The target is a Nudix hydrolase domain-containing protein from the Patescibacteria group; Nudix enzymes typically hydrolyse nucleoside diphosphates linked to another group.

Target sequence: MNQVVVGIISRETRRGIEYLLLSSKRDFGKFTGFYYPPGGHLENGENEENALVREIKEELRIKVKPINKVAETSSDIKGQLTHWWMCQADTSKIKIQTDEIKNLRWFTREEIIKSKNIWPATKNIFQKYIFDKS

The binder is a 68-residue minibinder made of three helices.

Starting binder sequence: NLSWEEQAKMYRAFLRIVRERGISPSAFGLKSDEMFAIEQFAAFIESEETFEMFMELLEYLLKKAAKR

Predicted structure:
């Protein structure tokens, strides 16, 4: 099974709550540089929390604390599963650790809603599970 | 003649068959992360706009793969 974890990291500023997204240098044509949350693939035998901690440390050199899973998303395509987690982190010392990251940016709720350069999955999950609280 | 919804269902069904039969992305000249992006866009087609985004990505990556 091809499993991915992503961490939704927030901070509070004068602009309100902001969420940390990043983009890849990989060439996807018009979609190059589109934003998504940090994360990566689970390794063999690894649980989701350990994968989050490992991947985000490797990407951004910060320690995250997974708090709770907010969604699982799959396609009709067998073996594709993404686990979406709320995370806490001390974000004061973020340091990009790979050549593959193009940009790292904090987005407000309004910016996530309005921006045209965020991956559709990310916009969907934020709308349904983060912004549309019941 | 097919609606975007009918086309989306056909593309998702095709991608499901490719995965179920264990056909490698390299059979289409695609890298693993390129196939993953295609599958993710297909999974989140919810409107004509997101269908158009999926088609643009698919066409771009297949054209790129054909040049390899």
């Amino acid at each position: 099974m091809n499993q991915v974890v992503v961490g939704i990291i927030s901070r509070e500023t004068r602009r309100g709550i902001e969420y940390l997204l990043l983009s890849s240098k990989r060439d996807f044509g018009k979609f190059t540089g589109f934003y998504y949350p940090p994360g990566g693939h689970l390794e063999n035998g690894e649980n989701e929390e350990n994968a989050l901690v490992r991947e985000i440390k490797e990407e951004l050199r910060i320690k995250v604390k997974p708090i709770n899973k907010v969604a699982e998303t799959s396609s009709d395509i067998k073996g594709q599963l993404t686990h979406w987690w709320m995370c806490q982190a001390d974000t004061s010392k973020i340091k990009i650790q790979t050549d593959e990251i193009k940009n790292l940016r904090w987005f407000t709720r309004e910016e996530i809603i309005k921006s045209k350069n965020i991956w559709p999955a990310t916009k969907n999950i934020f709308q349904k599970y983060i912004f549309d609280k019941s | 003649n097919l609606s975007w919804e009918e086309q989306a269902k056909m593309y998702r069904a095709f991608l499901r068959i490719v995965r179920e039969r264990g056909i490698s992305p390299s059979a289409f000249g695609l890298k693993s992360d390129e196939m993953f992006a295609i599958e993710q866009f297909a999974a989140f087609i919810e409107s004509e706009e997101t269908f158009e985004m999926f088609m643009e990505l698919l066409e771009y990556l297949l054209k790129k793969a054909a040049k390899r």

Everything reported here, structures and outcomes alike, is computed; no binding has been measured.

The site on the target has three parts. A loop from R26 to F31 offers two aromatic rings, F28 and F31, set among the charged residues R26, D27 and K30. A strand and its flanking loop, S75 to Q80, place acidic D76, greasy I77 and basic K78 side by side. A helix and the turn before it contribute W119, P120, A121, N124 and K128.

In the starting model, binder helix 1 lies over the strand, with L15 on I77, R16 on D76, and R19 and E20 at K78. Helix 2 crosses the middle: D33 pairs with R26, A37 sits against F28 and W119, and F41 fills a pocket of F31, W119 and P120. Helix 3 covers the loop with E56, L57, Y60, L61 and K64. Each mutant below is compared with the template, the best design so far.

### Mutant 1: A37W + E56R + L57M

Three changes fall around the target's aromatic loop. On helix 2, A37 touches F28 and W119. On helix 3, E56 lies along K30 and F31, and L57 rests on F28 and F31.

The mutant comes out far behind in the prediction, and the template stands. No dependable docked arrangement emerges, so there are no new contacts to read. One likely contributor is E56R, which sets a positive charge near K30, but the three changes cannot be separated.

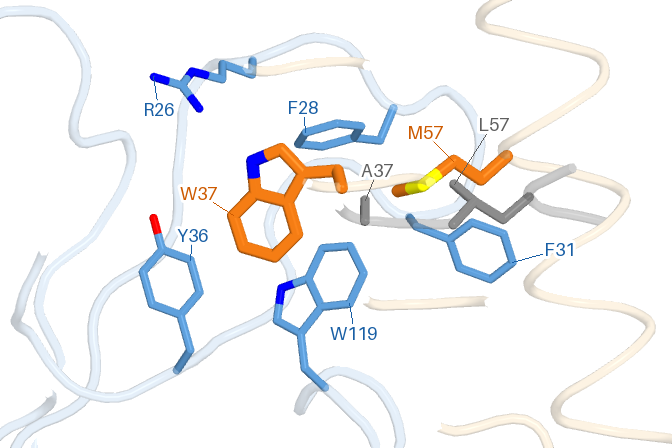
Close-up of A37W and L57M with target residues F28, F31 and W119; the old side chains are gray, the new ones orange and the target's residues blue. Only one of the repeated predictions is pictured each time, with dashes for its possible hydrogen bonds; the discussion ignores those that don't recur across predictions.

### Mutant 2: R19H + Y60H + L61A

R19, on helix 1, touches I77 and K78. On helix 3, Y60 hydrogen-bonds to D27 and lies over D27, F28 and G29, while its neighbor L61 covers F28.

The mutant ranks worse in the prediction and is set aside. H19 keeps K78 and hydrogen-bonds to its backbone. H60 still bonds to D27 and adds a bond to the backbone of G29, but A61 has no lasting contact and K64 loses its bond to the backbone of D27. The shrinkage at position 61 probably costs greasy contact with F28, though its share is unknown.

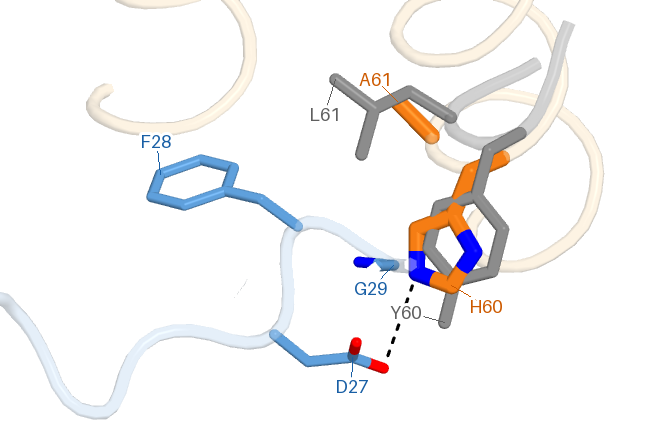
Close-up of Y60H and L61A beside target residues D27, F28 and G29.

### Mutant 3: F36M

A single change on helix 2. F36 reaches the target's V4 and Q80, at the edge of the site.

The prediction puts this mutant behind the template, which is kept. M36 turns to the target's H41 instead, and R12 of the binder gains contact with D76. The likely reason is that the lost contacts with V4 and Q80 are not made good by the new ones.

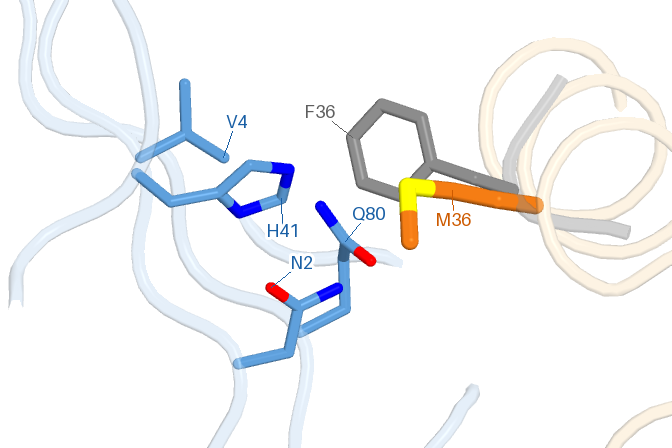
Close-up of F36M with target residues V4, H41 and Q80.

### Mutant 4: F44H

F44 sits near the end of helix 2, against T73, P120, A121 and N124 of the target. The change swaps a greasy ring for a smaller, more polar one.

This mutant comes out ahead in the prediction, and F44H joins the template. H44 touches T73, A121 and I125, and its backbone hydrogen-bonds to N124. Nearby, Q40 gains a bond to T82 and L57 reaches W119, while E39 gives up its bond to Q80. Histidine's polarity may suit this mixed surface better than phenylalanine's.

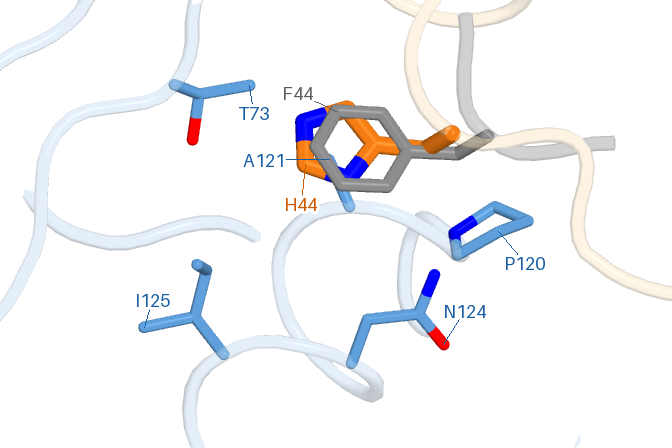
Close-up of F44H with target residues T73, P120, A121 and N124.

### Mutant 5: R16V

R16, on helix 1, lies against D76 and I77 of the target. Valine is shorter and carries no charge.

In the prediction the mutant ranks worse, so R16 stays. V16 keeps I77 but loses D76, and E56, far away on helix 3, loses its contact with K30. Removing a positive side chain from beside acidic D76 is the probable cost.

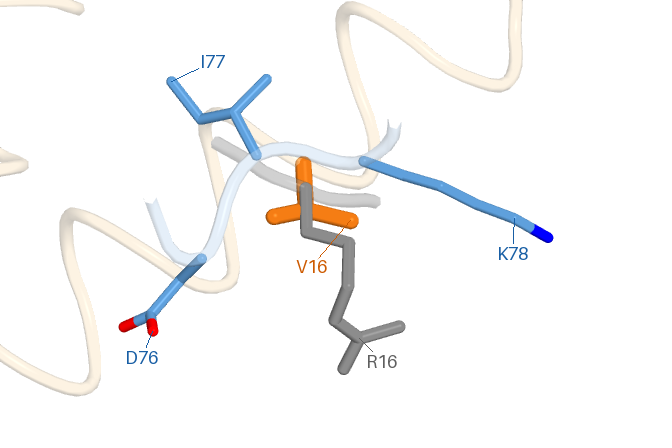
Close-up of R16V with target residues D76, I77 and K78.

### Mutant 6: E39H + L57A

E39, on helix 2, touches I77 and Q80. L57, on helix 3, now lies among three aromatic residues of the target: F28, F31 and W119.

The mutant falls far behind in the prediction, and neither change is kept. The binder no longer settles in a trustworthy position. Cutting leucine down to alanine removes greasy surface where the target is most aromatic, which may be the larger loss, but E39H was changed too and the blame cannot be assigned.

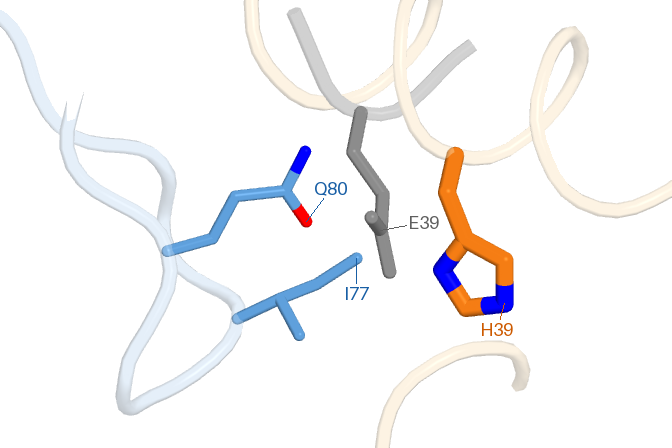
Close-up of E39H with target residues I77 and Q80.

### Mutant 7: E20Q

E20, on helix 1, lies against K78. Glutamine has nearly the same size and shape but no charge.

The mutant ranks worse than the template in the prediction and is dropped. Q20 makes no lasting contact. Two other binder residues also lose bonds: R12 its salt bridge with D76, and Q40 its hydrogen bond to Q80. The missing negative charge near K78 is a plausible cause.

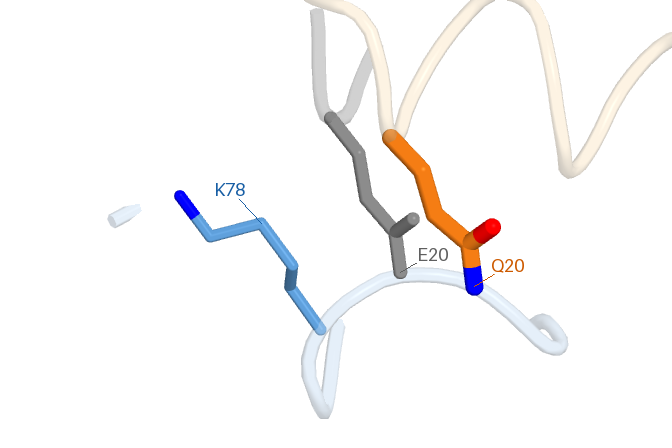
Close-up of E20Q beside target residue K78.

### Mutant 8: A43E + H44F

Two neighbors on helix 2 change together. A43 touches S75, and H44 holds T73, A121, I125 and, through its backbone, N124. The second change restores the original phenylalanine.

The prediction places the mutant behind, and the template keeps A43 and H44. E43 stays on S75 and hydrogen-bonds to the backbone of D76, yet its negative charge sits close to that acid. F44 returns to P120, and Q40 trades its bond to Q80 for contact with A121. Repulsion at D76 may contribute, as may the loss of H44.

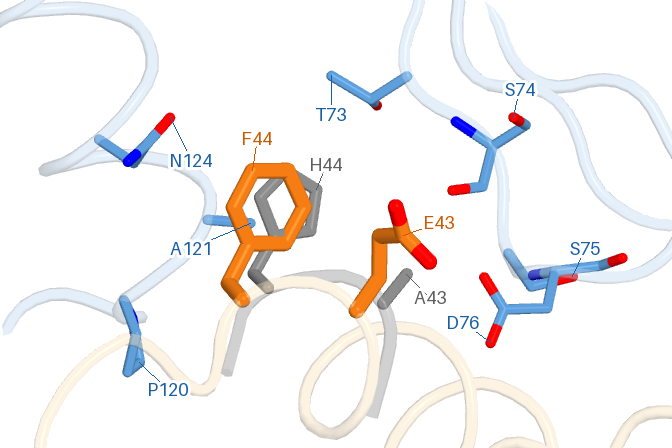
Close-up of A43E and H44F with target residues S75, D76, P120 and N124.

### Mutant 9: Q40E + S47T

Q40, in the middle of helix 2, hydrogen-bonds to Q80 and T82. S47, in the loop after that helix, has no lasting contact with the target.

This mutant comes out ahead in the prediction, and both changes enter the template. E40 forms a salt bridge with K78 and also lies against W119 and A121, while T47 still touches nothing. On helix 1, R16 gains a salt bridge with D76 as R12 gives one up, and R19 bonds to the backbone of I77. The new charge pair with K78 is the likely benefit, though S47T came along with it.

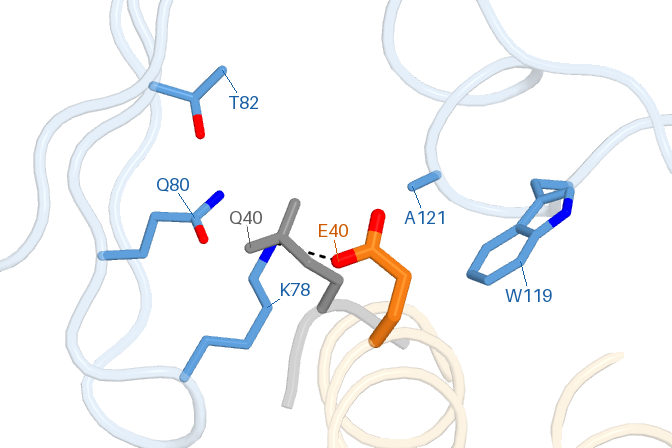
Close-up of Q40E with target residues K78, Q80, W119 and A121.

### Mutant 10: Y60G

Y60 hydrogen-bonds to D27 and covers D27, F28 and G29. Glycine leaves no side chain there at all.

Alone, this change puts the mutant far behind in the prediction, and Y60 stays. The binder finds no reliable placement on the target. Tyrosine supplies both a ring and a polar group to this loop, and losing both at once probably explains the size of the drop.

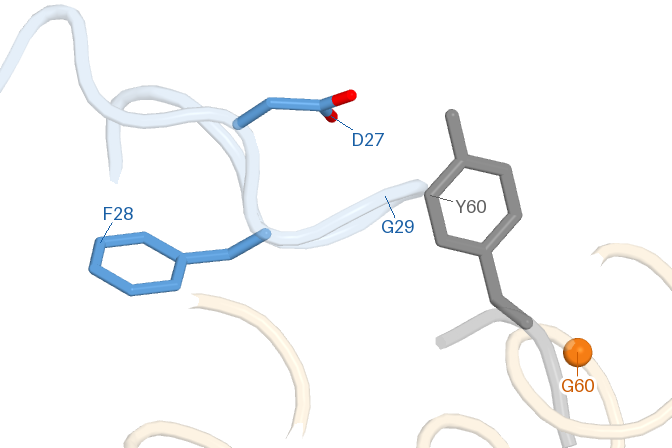
Close-up of Y60G with target residues D27, F28 and G29.

### Mutant 11: A43M + E46Y + L57F

A43 only grazes S75, I77 and K78. E46, in the loop after helix 2, hydrogen-bonds to N124 and forms a salt bridge with K128. L57 lies on F28 and F31.

The mutant ranks far worse in the prediction, and the template is unchanged. The whole binder shifts. Y46 makes many contacts, with P120, A121 and N124, but has no charge for K128; M43 meets Q80, and F57 keeps both phenylalanines. Helix 1 loses the R16 salt bridge with D76, while E40 now pairs with R26. The larger side chains may force the shift, though which one matters is unclear.

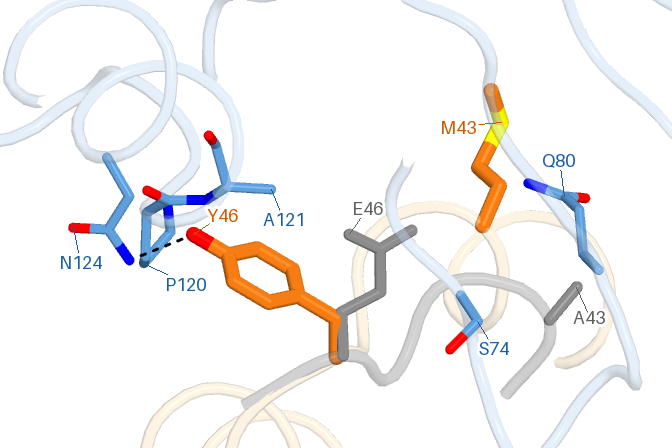
Close-up of A43M and E46Y with target residues Q80, P120, A121 and N124, the old binder laid onto the new position.

### Mutant 12: F36A + A42I + E46K

On helix 2, F36 now has only a faint contact with Q80, and A42 a faint one with I77. E46 bonds to N124 and pairs with K128.

In the prediction this mutant comes out behind, and none of its changes is kept. I42 gains firm contact with I77, A36 merely brushes K78, and K46 touches N124. E40 loses W119, and H44 exchanges P120 for a backbone bond to N124. K46 replaces an attraction to K128 with a like charge, a likely penalty within a mixed set.

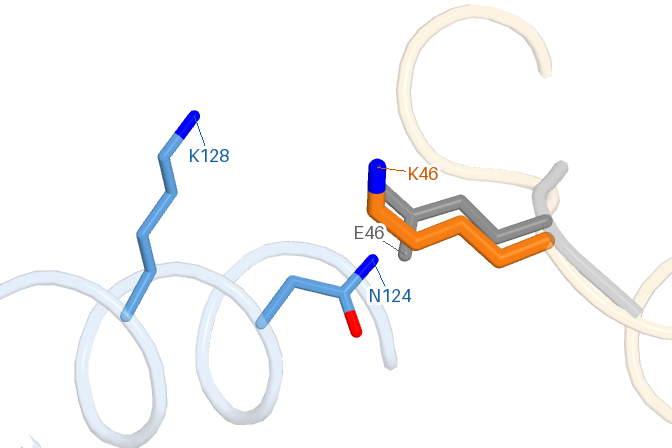
Close-up of E46K with target residues N124 and K128.

### Mutant 13: R19H

R19 hydrogen-bonds to the backbone of I77 and K78 and lies against K78 and G79. Here its change to histidine is tested alone.

The mutant ranks level with the template in the prediction, and R19 is retained. H19 keeps only K78. Elsewhere, R12 forms a salt bridge with D76, E39 forms one with K78, and F36 touches K78, while R12 leaves I77 and R16 loses its packing on D76. The new charge pairs may offset the lost bonds.

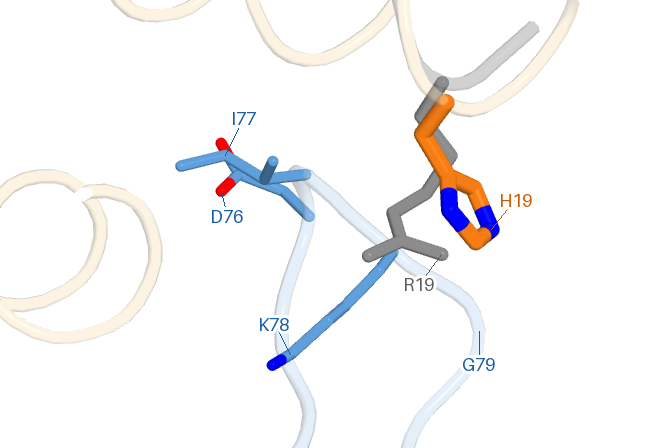
Close-up of R19H with target residues I77, K78 and G79.

### Mutant 14: R19L + A37H + L61I

R19 holds the strand as before, A37 touches F28 and W119, and L61 covers F28. Each change keeps or adds bulk except the one at R19, which also removes a charge.

The prediction separates this mutant from the template by next to nothing, and the template stays. The binder shifts. L19 moves to G79 and Q80, H37 adds Y36 to its two aromatic partners, and I61 still covers F28. L15 and E39 lose I77, but K31 and E34 reach R26. Gains and losses may simply cancel.

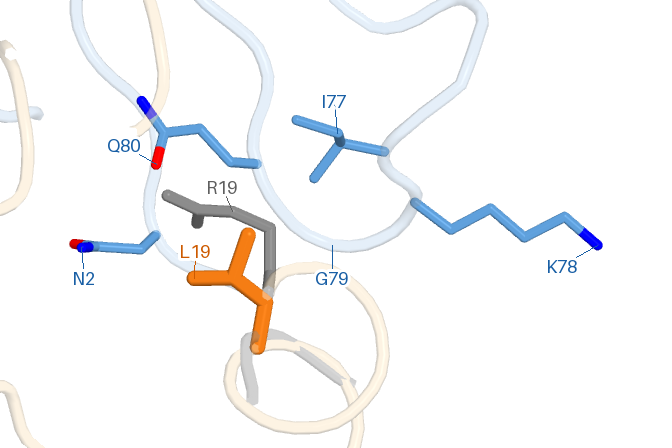
Close-up of R19L with target residues K78, G79 and Q80, the old binder laid onto the new position.

### Mutant 15: E40G + Y60R + L61Y

E40 pairs with K78 and touches W119 and A121. Y60 bonds to D27 and covers the loop beside it, and L61 lies on F28.

The mutant drops far behind in the prediction, and all three residues stay as they were. Again no convincing docked position appears. E40G discards the charge that meets K78, and Y60R discards an aromatic ring; either could be responsible, or both.

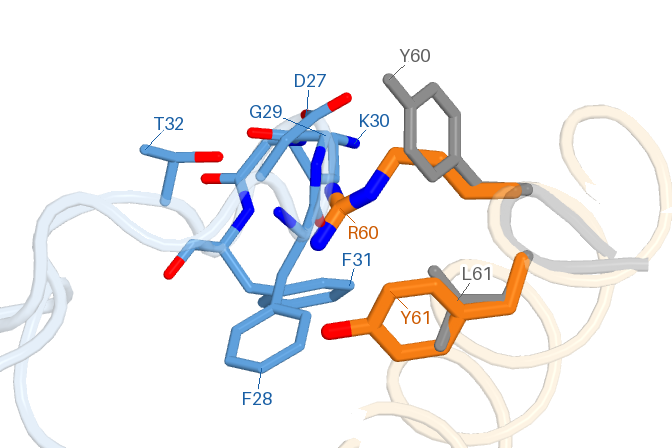
Close-up of Y60R and L61Y with target residues D27, F28 and F31, the mutant laid onto the template's position.

### Mutant 16: R19K + E46D + E56L

R19 bonds to the backbone of I77 and K78. E46 holds N124 and K128, and E56 pairs with K30 while lying against F31.

This mutant, too, ranks far worse in the prediction, and the template is kept. K19 touches only K78, D46 barely reaches N124, and L56 keeps F31 but not K30. R16 also loses D76, and E40 loses W119. The missing salt bridges to K128 and K30 are the likeliest cost, with their shares unknown.

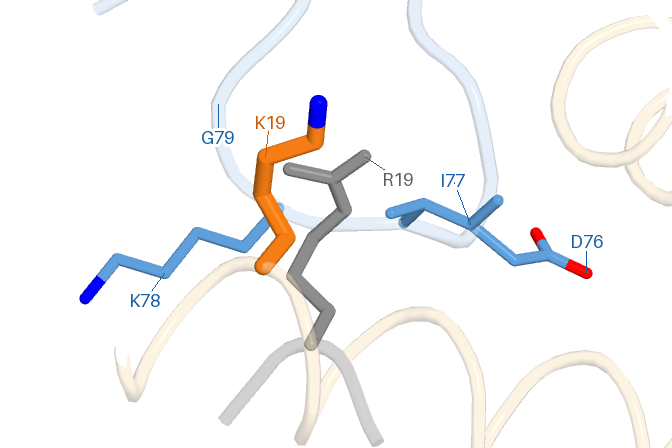
Close-up of R19K with target residues D76, I77, K78 and G79.

### Mutant 17: A37G + E46N

A37 sits between F28 and W119. E46 bonds to N124 and pairs with K128; asparagine is shorter and uncharged.

The mutant comes out far behind in the prediction, and the template keeps both residues. No stable arrangement is found. N46 cannot form a salt bridge with K128, which may matter, but the change at A37 is just as much a suspect.

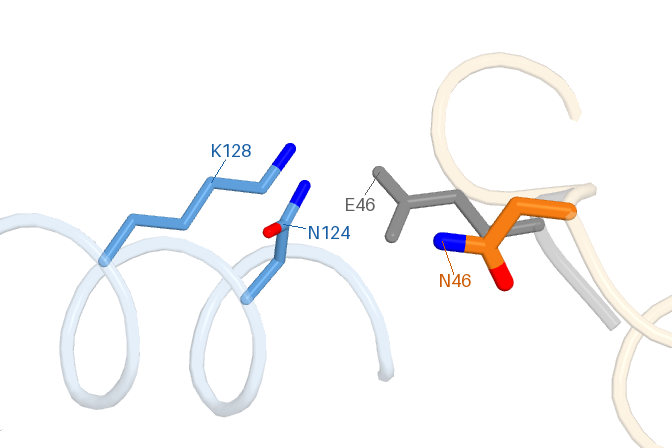
Close-up of E46N with target residues N124 and K128, the mutant laid onto the template's position.

### Mutant 18: E20Q + K31T + E40D

E20 no longer has a lasting contact in this template, and K31, in the loop before helix 2, has none either. E40 pairs with K78 and touches W119 and A121.

The mutant ranks better in the prediction, and all three changes are carried forward. Q20 and T31 still touch nothing. D40 keeps the salt bridge with K78 but lets go of W119 and A121; F36 gains K78, and M53 loses P120. The contacts do not explain the gain, and no single change can claim it.

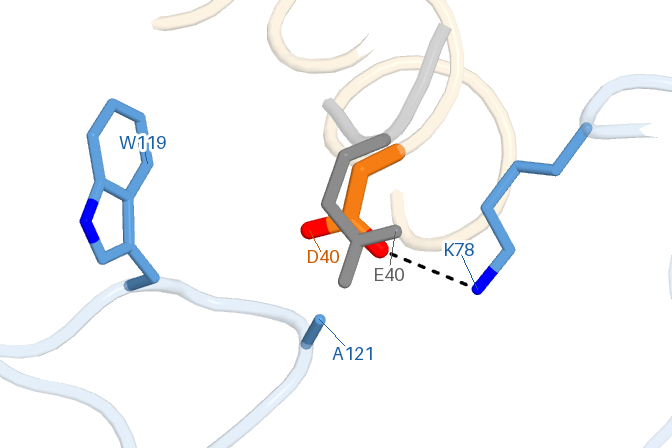
Close-up of E40D with target residues K78, W119 and A121.

### Mutant 19: R19D + F36N + E56D

R19 bonds to the backbone of I77 and K78, F36 lies on K78, and E56 pairs with K30 and touches F31.

The prediction shows no real difference, so the template stands. D19 stays against K78, N36 hydrogen-bonds to K78, and D56 keeps every contact E56 had. E39 gains a salt bridge with K78 as R16 loses its own with D76. Extra negative or polar groups around K78 may make up for what is lost.

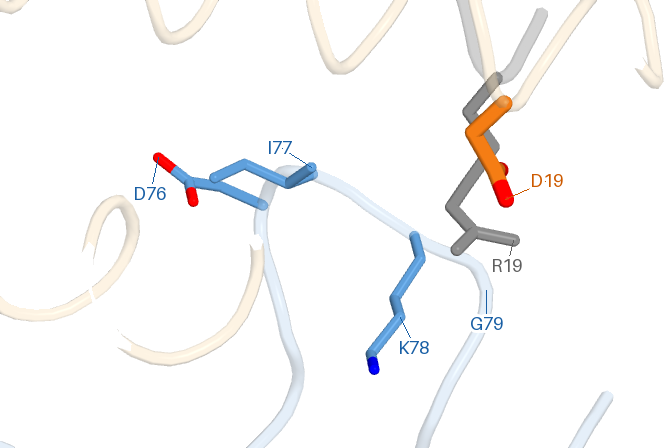
Close-up of R19D with target residues D76, I77, K78 and G79.

### The final design

The best design is mutant 18, which carries F44H, Q40D (by way of glutamate), S47T, E20Q and K31T. It ranks far better than the starting design in the prediction, with a confidently modelled interface.

Final binder sequence: NLSWEEQAKMYRAFLRIVRQRGISPSAFGLTSDEMFAIEDFAAHIETEETFEMFMELLEYLLKKAAKR

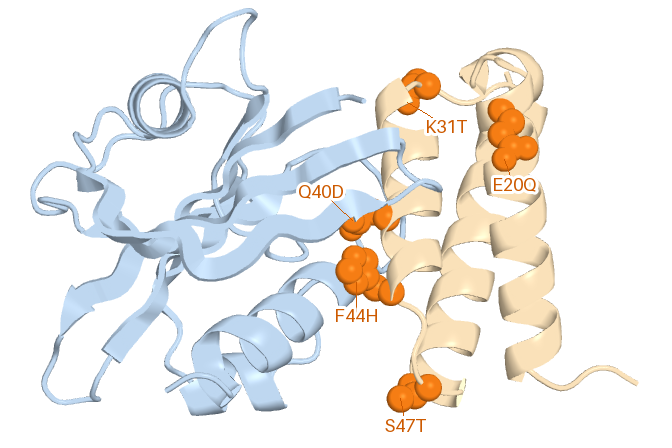
The whole final complex, with the target in pale blue, the binder in pale orange and the side chains that differ from the start as orange spheres.

### What this target wants from a binder

The predictions favor a binder that matches the target's charges around a greasy center. Over the aromatic loop they favor tyrosine at 60: its loss to glycine alone is severe, and histidine or arginine there appears only in losing sets. Leucine at 57 suits F28 and F31; methionine, alanine and phenylalanine all fell far behind, though always in company. At 61, leucine or isoleucine covers F28. At 37, alanine is the safe choice: tryptophan and glycine appear in failed sets, while histidine was tolerated in one.

Around the strand, they favor arginine at 16 for D76 and an acid at 40 for K78. Position 19 is forgiving: histidine alone changes little. Position 36 is less settled, since methionine alone did worse but asparagine passed in a set. Glutamate at 20 helped only while it touched K78.

Toward the target's helix, histidine at 44 is preferred to phenylalanine. Glutamate at 46 meets N124 and K128, and all four replacements tried came in losing sets. At 56, an acid suits K30.

What to avoid, on this evidence, is a positive charge facing K30 or K128, an added acid beside D76, and the loss of side chains that cover F28 and F31. Where changes were only tried together, these remain leads to test one at a time.